An aspartate on a loop of the target offers a binder a negative charge and backbone groups for hydrogen bonding, next to a helical surface made largely of small side chains. The target is a nuclear transport factor 2 family protein from a Gemmatimonadota bacterium, and the binder is a 72-residue minibinder. All structures and outcomes here are computed, and none has been tested by experiment.

Target sequence: MPSRLVAPISLLALLACATTEAPAPTPDPEVARAAVDSVLTALHQTASEGAWDLYFALYAPDAVFFGTDATERWSLEEFRGYASGSRGWTYEMTERHVFVDDDASTAWFDERLENAAYGETRGTGVLRRTDDGWKIAQYNLTIPIPNPLAAEFAERIRGLDAAPADTSATPE

Starting binder: MTEKELKEKKAEKLKELAKKDKTPSAGLYYLAYIELKDAAEGDEEGFENFENFYAELVEKGLVDEDFYFSED

This is the structural model for those sequences.
Amino acid sequence: MPSRLVAPISLLALLACATTEAPAPTPDPEVARAAVDSVLTALHQTASEGAWDLYFALYAPDAVFFGTDATERWSLEEFRGYASGSRGWTYEMTERHVFVDDDASTAWFDERLENAAYGETRGTGVLRRTDDGWKIAQYNLTIPIPNPLAAEFAERIRGLDAAPADTSATPE
Amino acid sequence: MTEKELKEKKAEKLKELAKKDKTPSAGLYYLAYIELKDAAEGDEEGFENFENFYAELVEKGLVDEDFYFSED
Repeated sequence: MPSRLVAPISLLALLACATTEAPAPTPDPEVARAAVDSVLTALHQTASEGAWDLYFALYAPDAVFFGTDATERWSLEEFRGYASGSRGWTYEMTERHVFVDDDASTAWFDERLENAAYGETRGTGVLRRTDDGWKIAQYNLTIPIPNPLAAEFAERIRGLDAAPADTSATPE
Repeated sequence: MTEKELKEKKAEKLKELAKKDKTPSAGLYYLAYIELKDAAEGDEEGFENFENFYAELVEKGLVDEDFYFSED
């Protein structure tokens, strides 16, 4: 795989040649998928560092975050309020699938994550291409329940709803 | 300076630029940093991804065309 980063004159000349005769740019789906993958990697890296300004810069301004608790449907303003009380959290990606629509305007993904407190979790969501790169429009973080345990946990969850309790928060 | 040391030096400069930038461009600097850091550890796909973000940074005037090879 040849590198395009050689002497500066060679890099600039190569890019200039690639752009001078082309019609309006058509998004390259392989490049788009790699860029989306990079955004999702940066998302978890910034969260692990507690670099919240950079973390929230990866989202579209109208994005929604769905936390692991069913009551957690947050605008970025709400989510930033929650995150500001944390020094960071770590979700290690173990598997990811990224998809891009035909005109590279919208992407969606699913990923498997490991977290020290909750074990395996699932992230899913949607990204939108903008002038400033790909931005997350929706992220849904879920703690999946194995099928053999589903009825038991459903019953236990119903028991929590029947008892007086304070609201729960996303784990961290 | 080895290739690894060069990548690490330039990756750290990109991270610094990302932390100082208060606009949506901060994301582009950070993406280039992440990929160049992976490339410094031997990830060839990371270097290819870095090259794509670097080209975008240059086109937008966010870094000079010789940023990667400059002594500073």

That aspartate is the target's Asp132. The starting binder reaches it with the beginning of helix 2, which continues across the target's Ser38, Val39 and Ala42. Binder helix 3 meets target Val31, Ala35 and the N-terminal segment. Each mutant is built from and compared with the reference, the best design so far, initially the starting binder.

## E35H

The predicted binding of the E35H mutant is far weaker than that of the reference. Glu35, in binder helix 2, hydrogen bonds to the target's Ser38; with histidine there, the binder cannot be placed reliably. A ring may be a poor substitute for a flexible carboxylate accepting a bond from this hydroxyl.

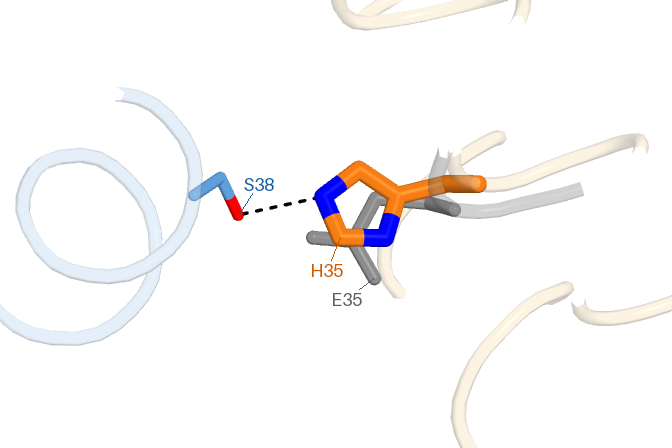
E35H beside target Ser38, with the old side chain gray, the new one orange and target residues blue, as in all close-ups. These views use one predicted model apiece and draw its polar contacts as dashes; a bond that most other predictions lack is treated as absent in the text.

## K60H

The binder with K60H is predicted to be a much weaker hit than the reference. Lys60, in binder helix 3, hydrogen bonds to the backbone of target Asp131, and the mutant has no dependable docked position. Histidine is shorter and mostly uncharged, so it may fail to reach the loop.

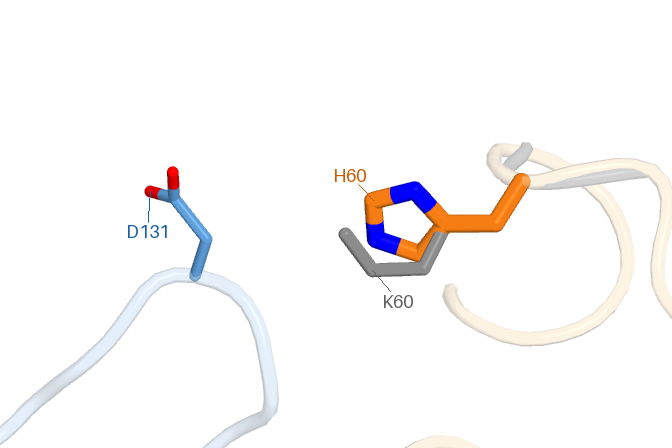
K60H near target Asp131, with the mutant laid onto the earlier design's pose.

## Y30H/F53V/A55S

Judged against the reference, the Y30H/F53V/A55S mutant's modelled hold on the target is far looser. Binder Tyr30 lies against target Ala42, Thr46 and Leu54 and hydrogen bonds to Glu49. Binder Phe53 covers target Ala35 and Ser38, while the binder's Ala55 makes no lasting contact. No clear complex emerges, plausibly because two large rings shrink at once, though the replacements cannot be separated.

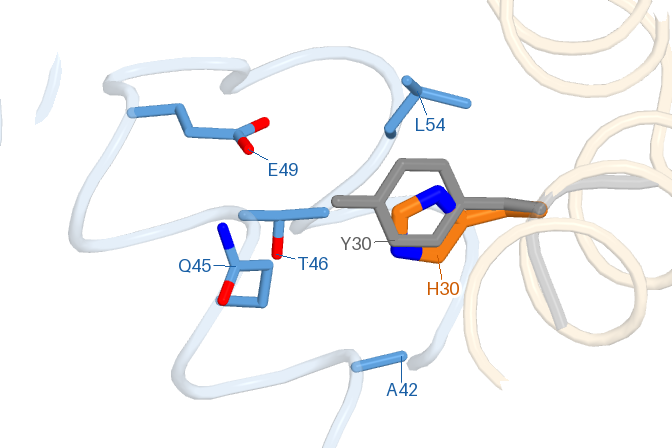
Y30H with target Ala42, Gln45, Thr46, Glu49 and Leu54, the mutant laid onto the earlier design's pose.

## N52H

The N52H mutant is predicted to be a much stronger binder than the reference. In binder helix 3, Asn52 hydrogen bonds to target Arg4 and touches Val31; histidine keeps only the Val31 contact. Elsewhere, binder Ala18 gains contact with target Leu54, and binder Lys60 forms a salt bridge with Asp132. A flat ring may suit the valine better, or the benefit may lie in those distant gains. N52H is carried forward.

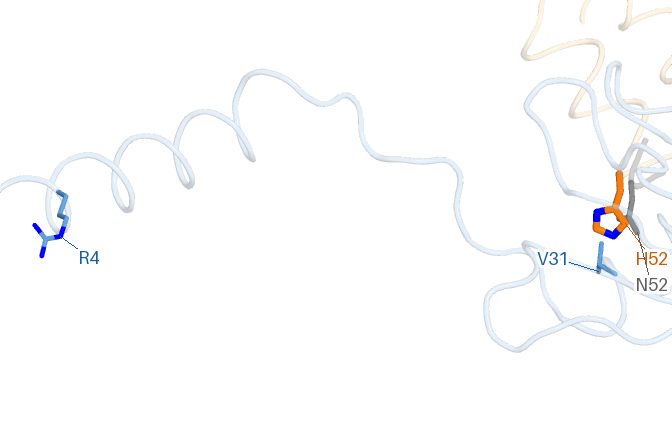
N52H with target Arg4 and Val31.

## S25K/G27S

For the S25K/G27S mutant, computed binding is stronger than that of the reference. Both positions lie early in binder helix 2. Lys25 turns serine's hydrogen bond with target Asp132 into a salt bridge, while binder Lys60 loses its own bridge to that residue. Gly27 only grazes target Ala57 and Leu58, whereas Ser27 rests against Ala57 and hydrogen bonds to Lys135. Either the charge pairing or the added hydroxyl could account for the gain, and both replacements join the reference.

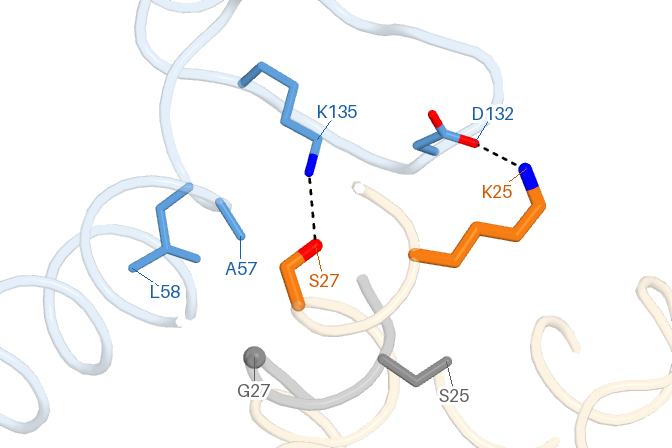
G27S and S25K with target Ala57, Leu58, Asp132 and Lys135.

## K7M/S27G/E41N

With K7M/S27G/E41N, the binder is expected to be a far weaker hit than the reference. Returning binder position 27 to glycine removes the contact with target Ala57 and the bond to Lys135, leaving a faint touch on Leu58. Binder positions 7 and 41 stay clear of the target, and Ile34 picks up target Gln45. The lost serine is the likeliest cause, although it is not tested alone.

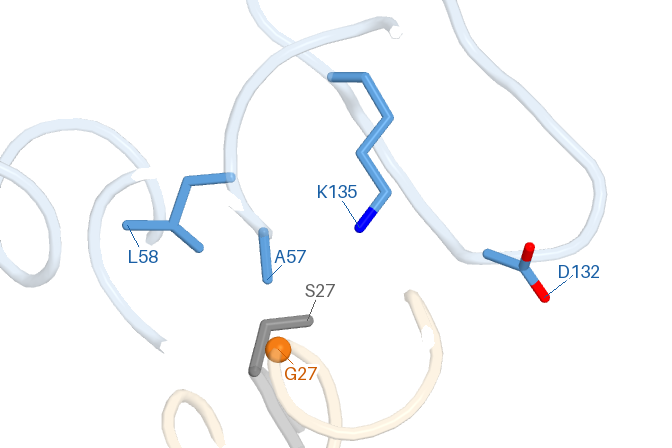
S27G with target Ala57, Leu58, Asp132 and Lys135.

## K25R/L28F/Y30N

Relative to the reference, the predicted grip of K25R/L28F/Y30N is much looser. Binder Lys25 and Leu28 both engage target Asp132, and Tyr30 spans the patch from Ala42 to Leu54. The mutant finds no convincing placement. Arginine keeps the charge, but it and phenylalanine may crowd the loop, while asparagine cannot cover what tyrosine does.

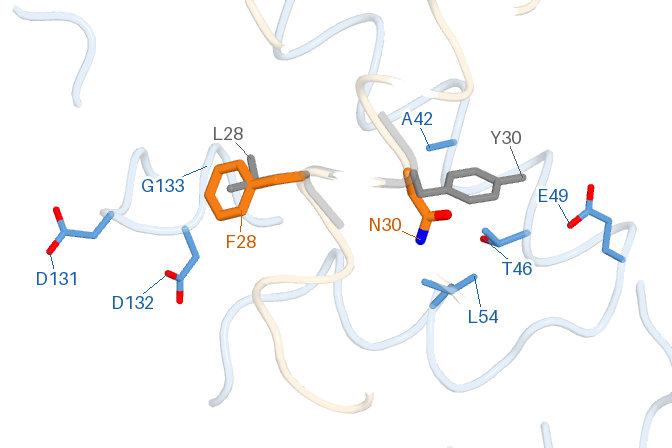
Y30N and L28F with target Ala42, Thr46, Glu49, Leu54 and the Asp131–Gly133 loop, the mutant laid onto the earlier design's pose.

## F53L

The F53L mutant is modelled as a weaker binder than the reference. Leucine does not maintain the contacts that binder Phe53 makes with target Ala35 and Ser38. The binder moves, and its Ile34 trades target Ala42 for Gln45. This single replacement suggests that hydrophobicity is not enough: the broad phenyl ring seems to fit these small residues better.

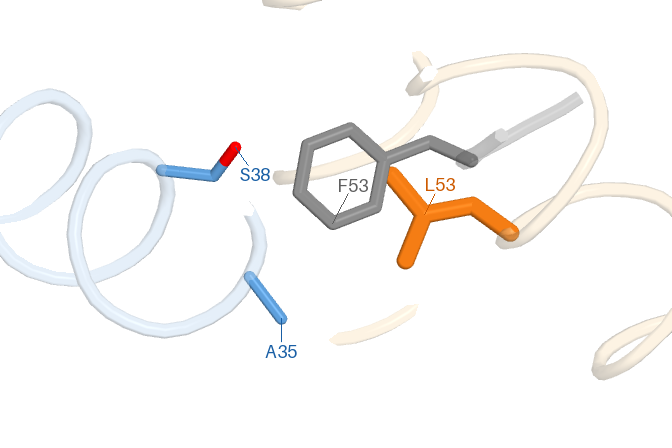
F53L with target Ala35 and Ser38.

## E35K

Binding of the E35K mutant is predicted to be far weaker than that of the reference. The charge reversal removes the binder carboxylate that bonds to target Ser38, and the docking becomes uncertain. Lysine's amine can donate hydrogen bonds but cannot accept them. Together with E35H, this points to a preference for glutamate here.

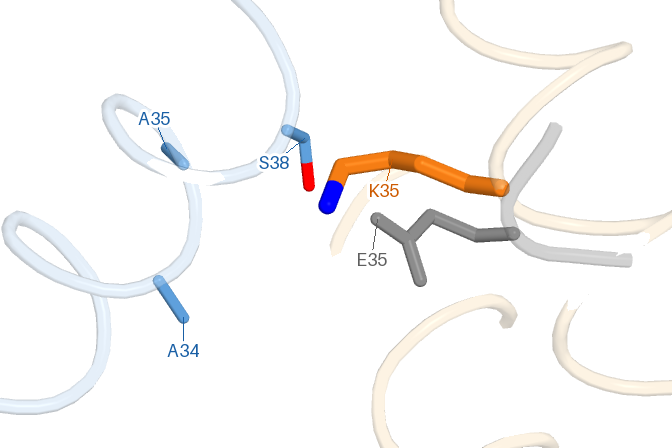
E35K with target Ala34, Ala35 and Ser38, the mutant laid onto the earlier design's pose.

## A18V/S27Q/F53D

The binder with A18V/S27Q/F53D is a far weaker predicted hit than the reference. In the reference, binder Ala18 touches target Leu54, Ser27 meets Ala57 and Lys135, and Phe53 covers Ala35 and Ser38. The mutant yields no trustworthy complex. Two small side chains grow and a buried-looking ring becomes an acid, so crowding and lost nonpolar contact are both possible explanations.

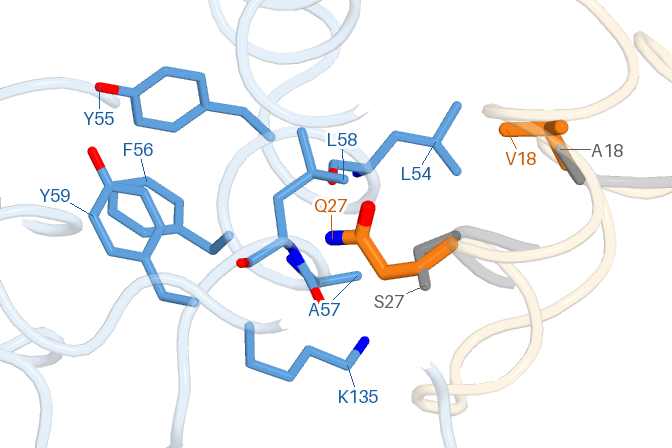
S27Q and A18V with target Leu54 through Tyr59 and Lys135, the mutant laid onto the earlier design's pose.

## S27A/E41N/H52A

Set against the reference, S27A/E41N/H52A has a much looser computed hold. Binder Ala27 lacks serine's contacts with target Ala57 and Lys135, Ala52 no longer reaches Val31, and position 41 remains away from the target. The binder settles differently, with its Pro24 and Leu28 leaving Asp132 and Pro24 losing a backbone bond to Lys135. Trimming side chains at both ends of the interface probably unseats it.

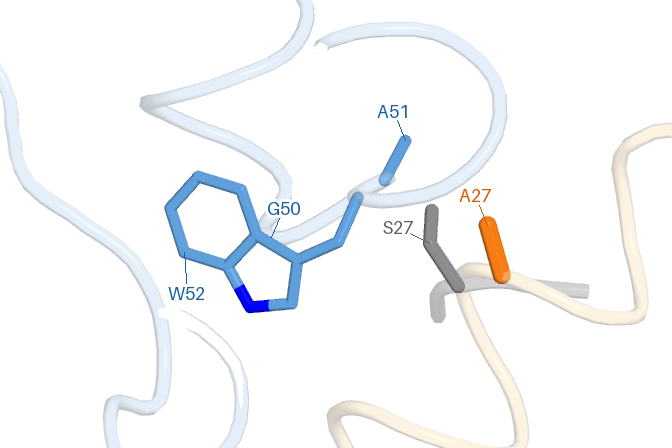
S27A with target Gly50, Ala51 and Trp52, the old binder laid onto the new pose.

## L28Q/L31A/E35Q

The L28Q/L31A/E35Q mutant is expected to bind much more weakly than the reference. Binder Gln28 stays against target Asp132 and adds a bond to its backbone. However, Ala31 only skims target Ser38 and Val39, which leucine covers, and Gln35 touches Ser38 without glutamate's hydrogen bond. As the binder repositions, its Lys22, Phe53 and Lys60 lose target Asp53, Ser38 and Asp131, respectively. The new bond apparently cannot offset a thinner center.

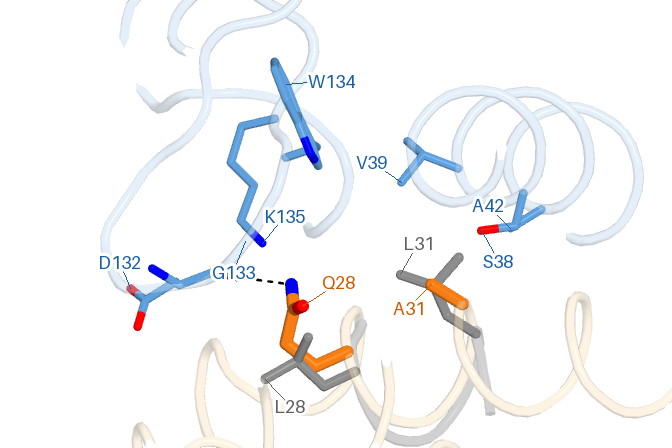
L28Q and L31A with target Ser38, Val39, Ala42 and Asp132 through Lys135.

## P24L/F53Y

The modelled binding of P24L/F53Y is far weaker than that of the reference. Binder Leu24 keeps proline's contact with target Asp132 and backbone bond to Lys135, and adds Ala57 and Pro61. Binder Tyr53 stays on target Ser38 and hydrogen bonds to the Ala35 backbone in place of phenylalanine's nonpolar contact. These contacts do not explain the drop. Losing proline's rigidity at the helix start, or burying a hydroxyl, might contribute.

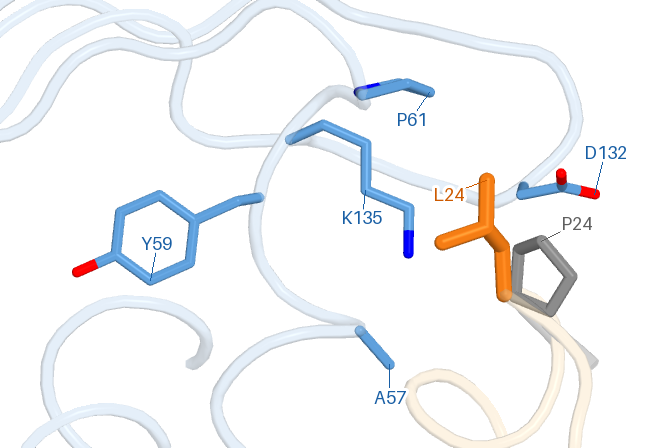
P24L with target Ala57, Tyr59, Pro61, Asp132 and Lys135.

## A18I/E65Y

With A18I/E65Y, the binder is computed to be a much weaker hit than the reference. Ala18, in binder helix 1, touches target Leu54, while the binder's loop residue Glu65 has no regular partner on the target. The mutant's position is unresolved. As with valine, a branched side chain at 18 may be too bulky, but neither is tested alone.

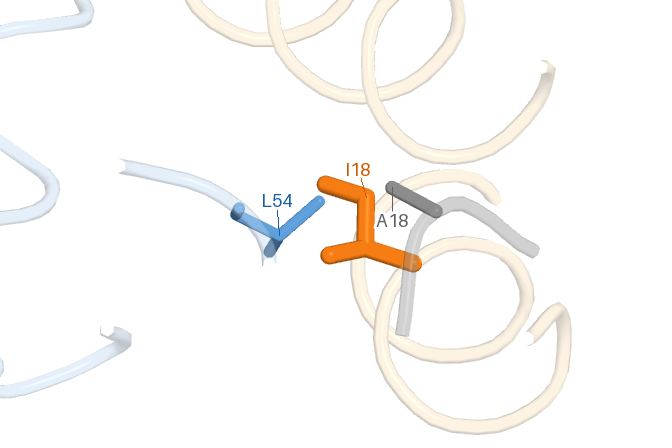
A18I beside target Leu54, with the mutant laid onto the earlier design's pose.

## Y30I/E65K

Judged against the reference, the predicted hold of Y30I/E65K is far looser. Binder Ile30 keeps target Leu54 and reaches Leu58, but gives up Ala42, Thr46 and the bond to Glu49; position 65 still makes no contact. The complex rearranges: binder Ile34 gains target Gln45 and binder Lys37 pairs with Glu49, while binder Lys22 and His52 lose Asp53 and Val31. Isoleucine seems too short to span the tyrosine's patch.

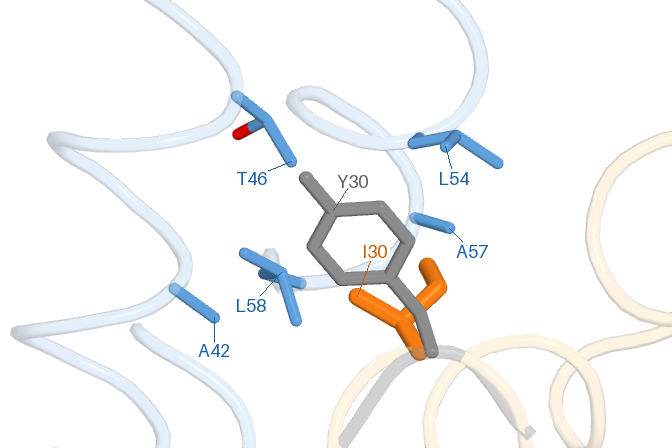
Y30I with target Ala42, Thr46, Leu54, Ala57 and Leu58, the old binder laid onto the new pose.

## L28V/Y30H

The L28V/Y30H mutant is predicted to be a far weaker binder than the reference. It shortens both binder Leu28, which lies against target Asp132, and Tyr30, which reaches Glu49 across Ala42, Thr46 and Leu54. No well-defined binding mode results. Lost reach is a plausible cause, and valine also favors a helix less than leucine does.

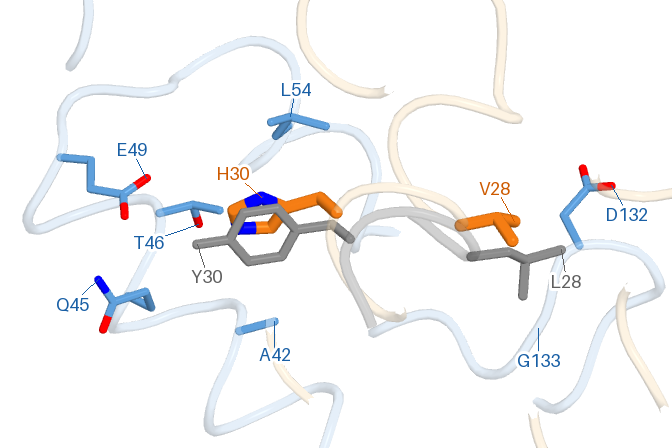
Y30H and L28V with target Ala42, Gln45, Thr46, Glu49, Leu54, Asp132 and Gly133, the mutant laid onto the earlier design's pose.

## I34M/E41N/D43S

For I34M/E41N/D43S, predicted binding is stronger than that of the reference. Binder Met34 touches the same target residues as isoleucine: Ser38, Thr41 and Ala42. Binder positions 41 and 43 remain off the interface, and Lys22 loses its salt bridge to target Asp53. The contacts leave the gain unexplained. Flexible methionine may fit more closely, or removing two acids may help near an acidic site. All three replacements are kept.

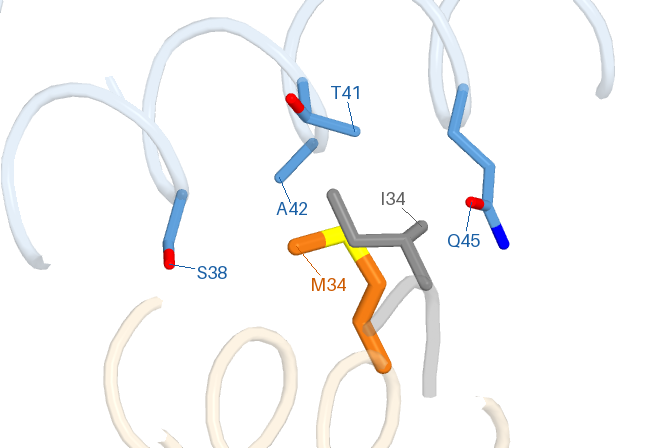
I34M with target Ser38, Thr41, Ala42 and Gln45.

## Y30F/F50L/F69M

The binder with Y30F/F50L/F69M is modelled as a weaker hit than the reference. Binder Phe30 still covers target Ala42, Thr46 and Leu54 and touches Gln45, but lacks tyrosine's hydrogen bonds to Gln45 and Glu49. Binder positions 50 and 69 are out of contact before and after, and Lys22 regains target Asp53. The missing hydroxyl is the likeliest cause, though the other replacements could affect the binder's fold.

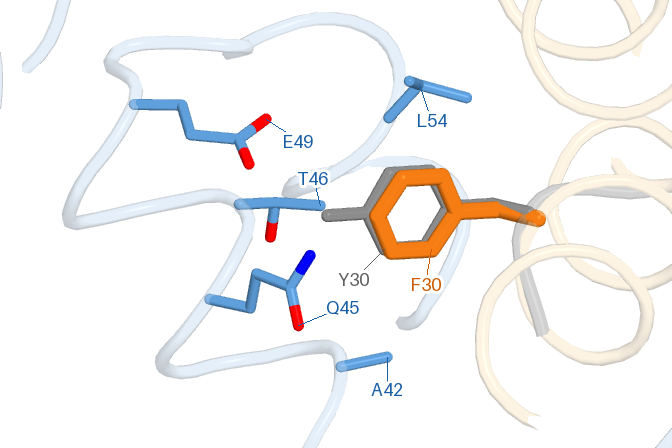
Y30F with target Ala42, Gln45, Thr46, Glu49 and Leu54.

## What the target favors

The best design carries S25K/G27S/I34M/E41N/D43S/N52H. It is predicted to bind far better than the starting binder, with a confidently modelled interface that no longer includes the target's N-terminal segment.

Final binder: MTEKELKEKKAEKLKELAKKDKTPKASLYYLAYMELKDAANGSEEGFENFEHFYAELVEKGLVDEDFYFSED

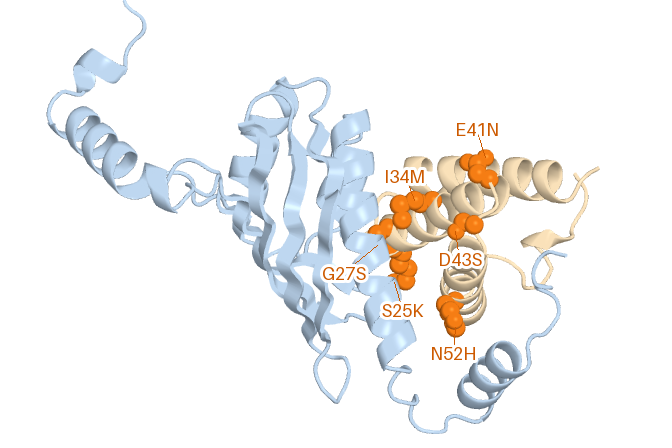
The whole final complex, with the target pale blue, the binder pale orange and side chains that differ from the start as orange spheres.

The predictions favor a binder whose helix 2 carries most of the interface. Around target Asp132 and Lys135, they favor proline at binder position 24, a positive lysine at 25, a small hydroxyl-bearing serine at 27 and leucine at 28. Binder Tyr30 supplies both a ring for target Ala42, Thr46 and Leu54 and a hydroxyl for Gln45 and Glu49. Around target Ser38, the preference is for flexible nonpolar side chains at binder positions 31 and 34, with glutamate at 35. Binder helix 3 adds histidine at 52 against target Val31, phenylalanine at 53 over Ala35 and Ser38, and lysine at 60 reaching the Asp131 backbone.

Single replacements argue against histidine or lysine at binder position 35, histidine at 60 and leucine at 53. Combined replacements argue, less directly, against shrinking Tyr30 or Leu31, removing the hydroxyl at 27 or 30, and enlarging Ala18 or Ser27. Extra contacts alone do not ensure better predicted binding.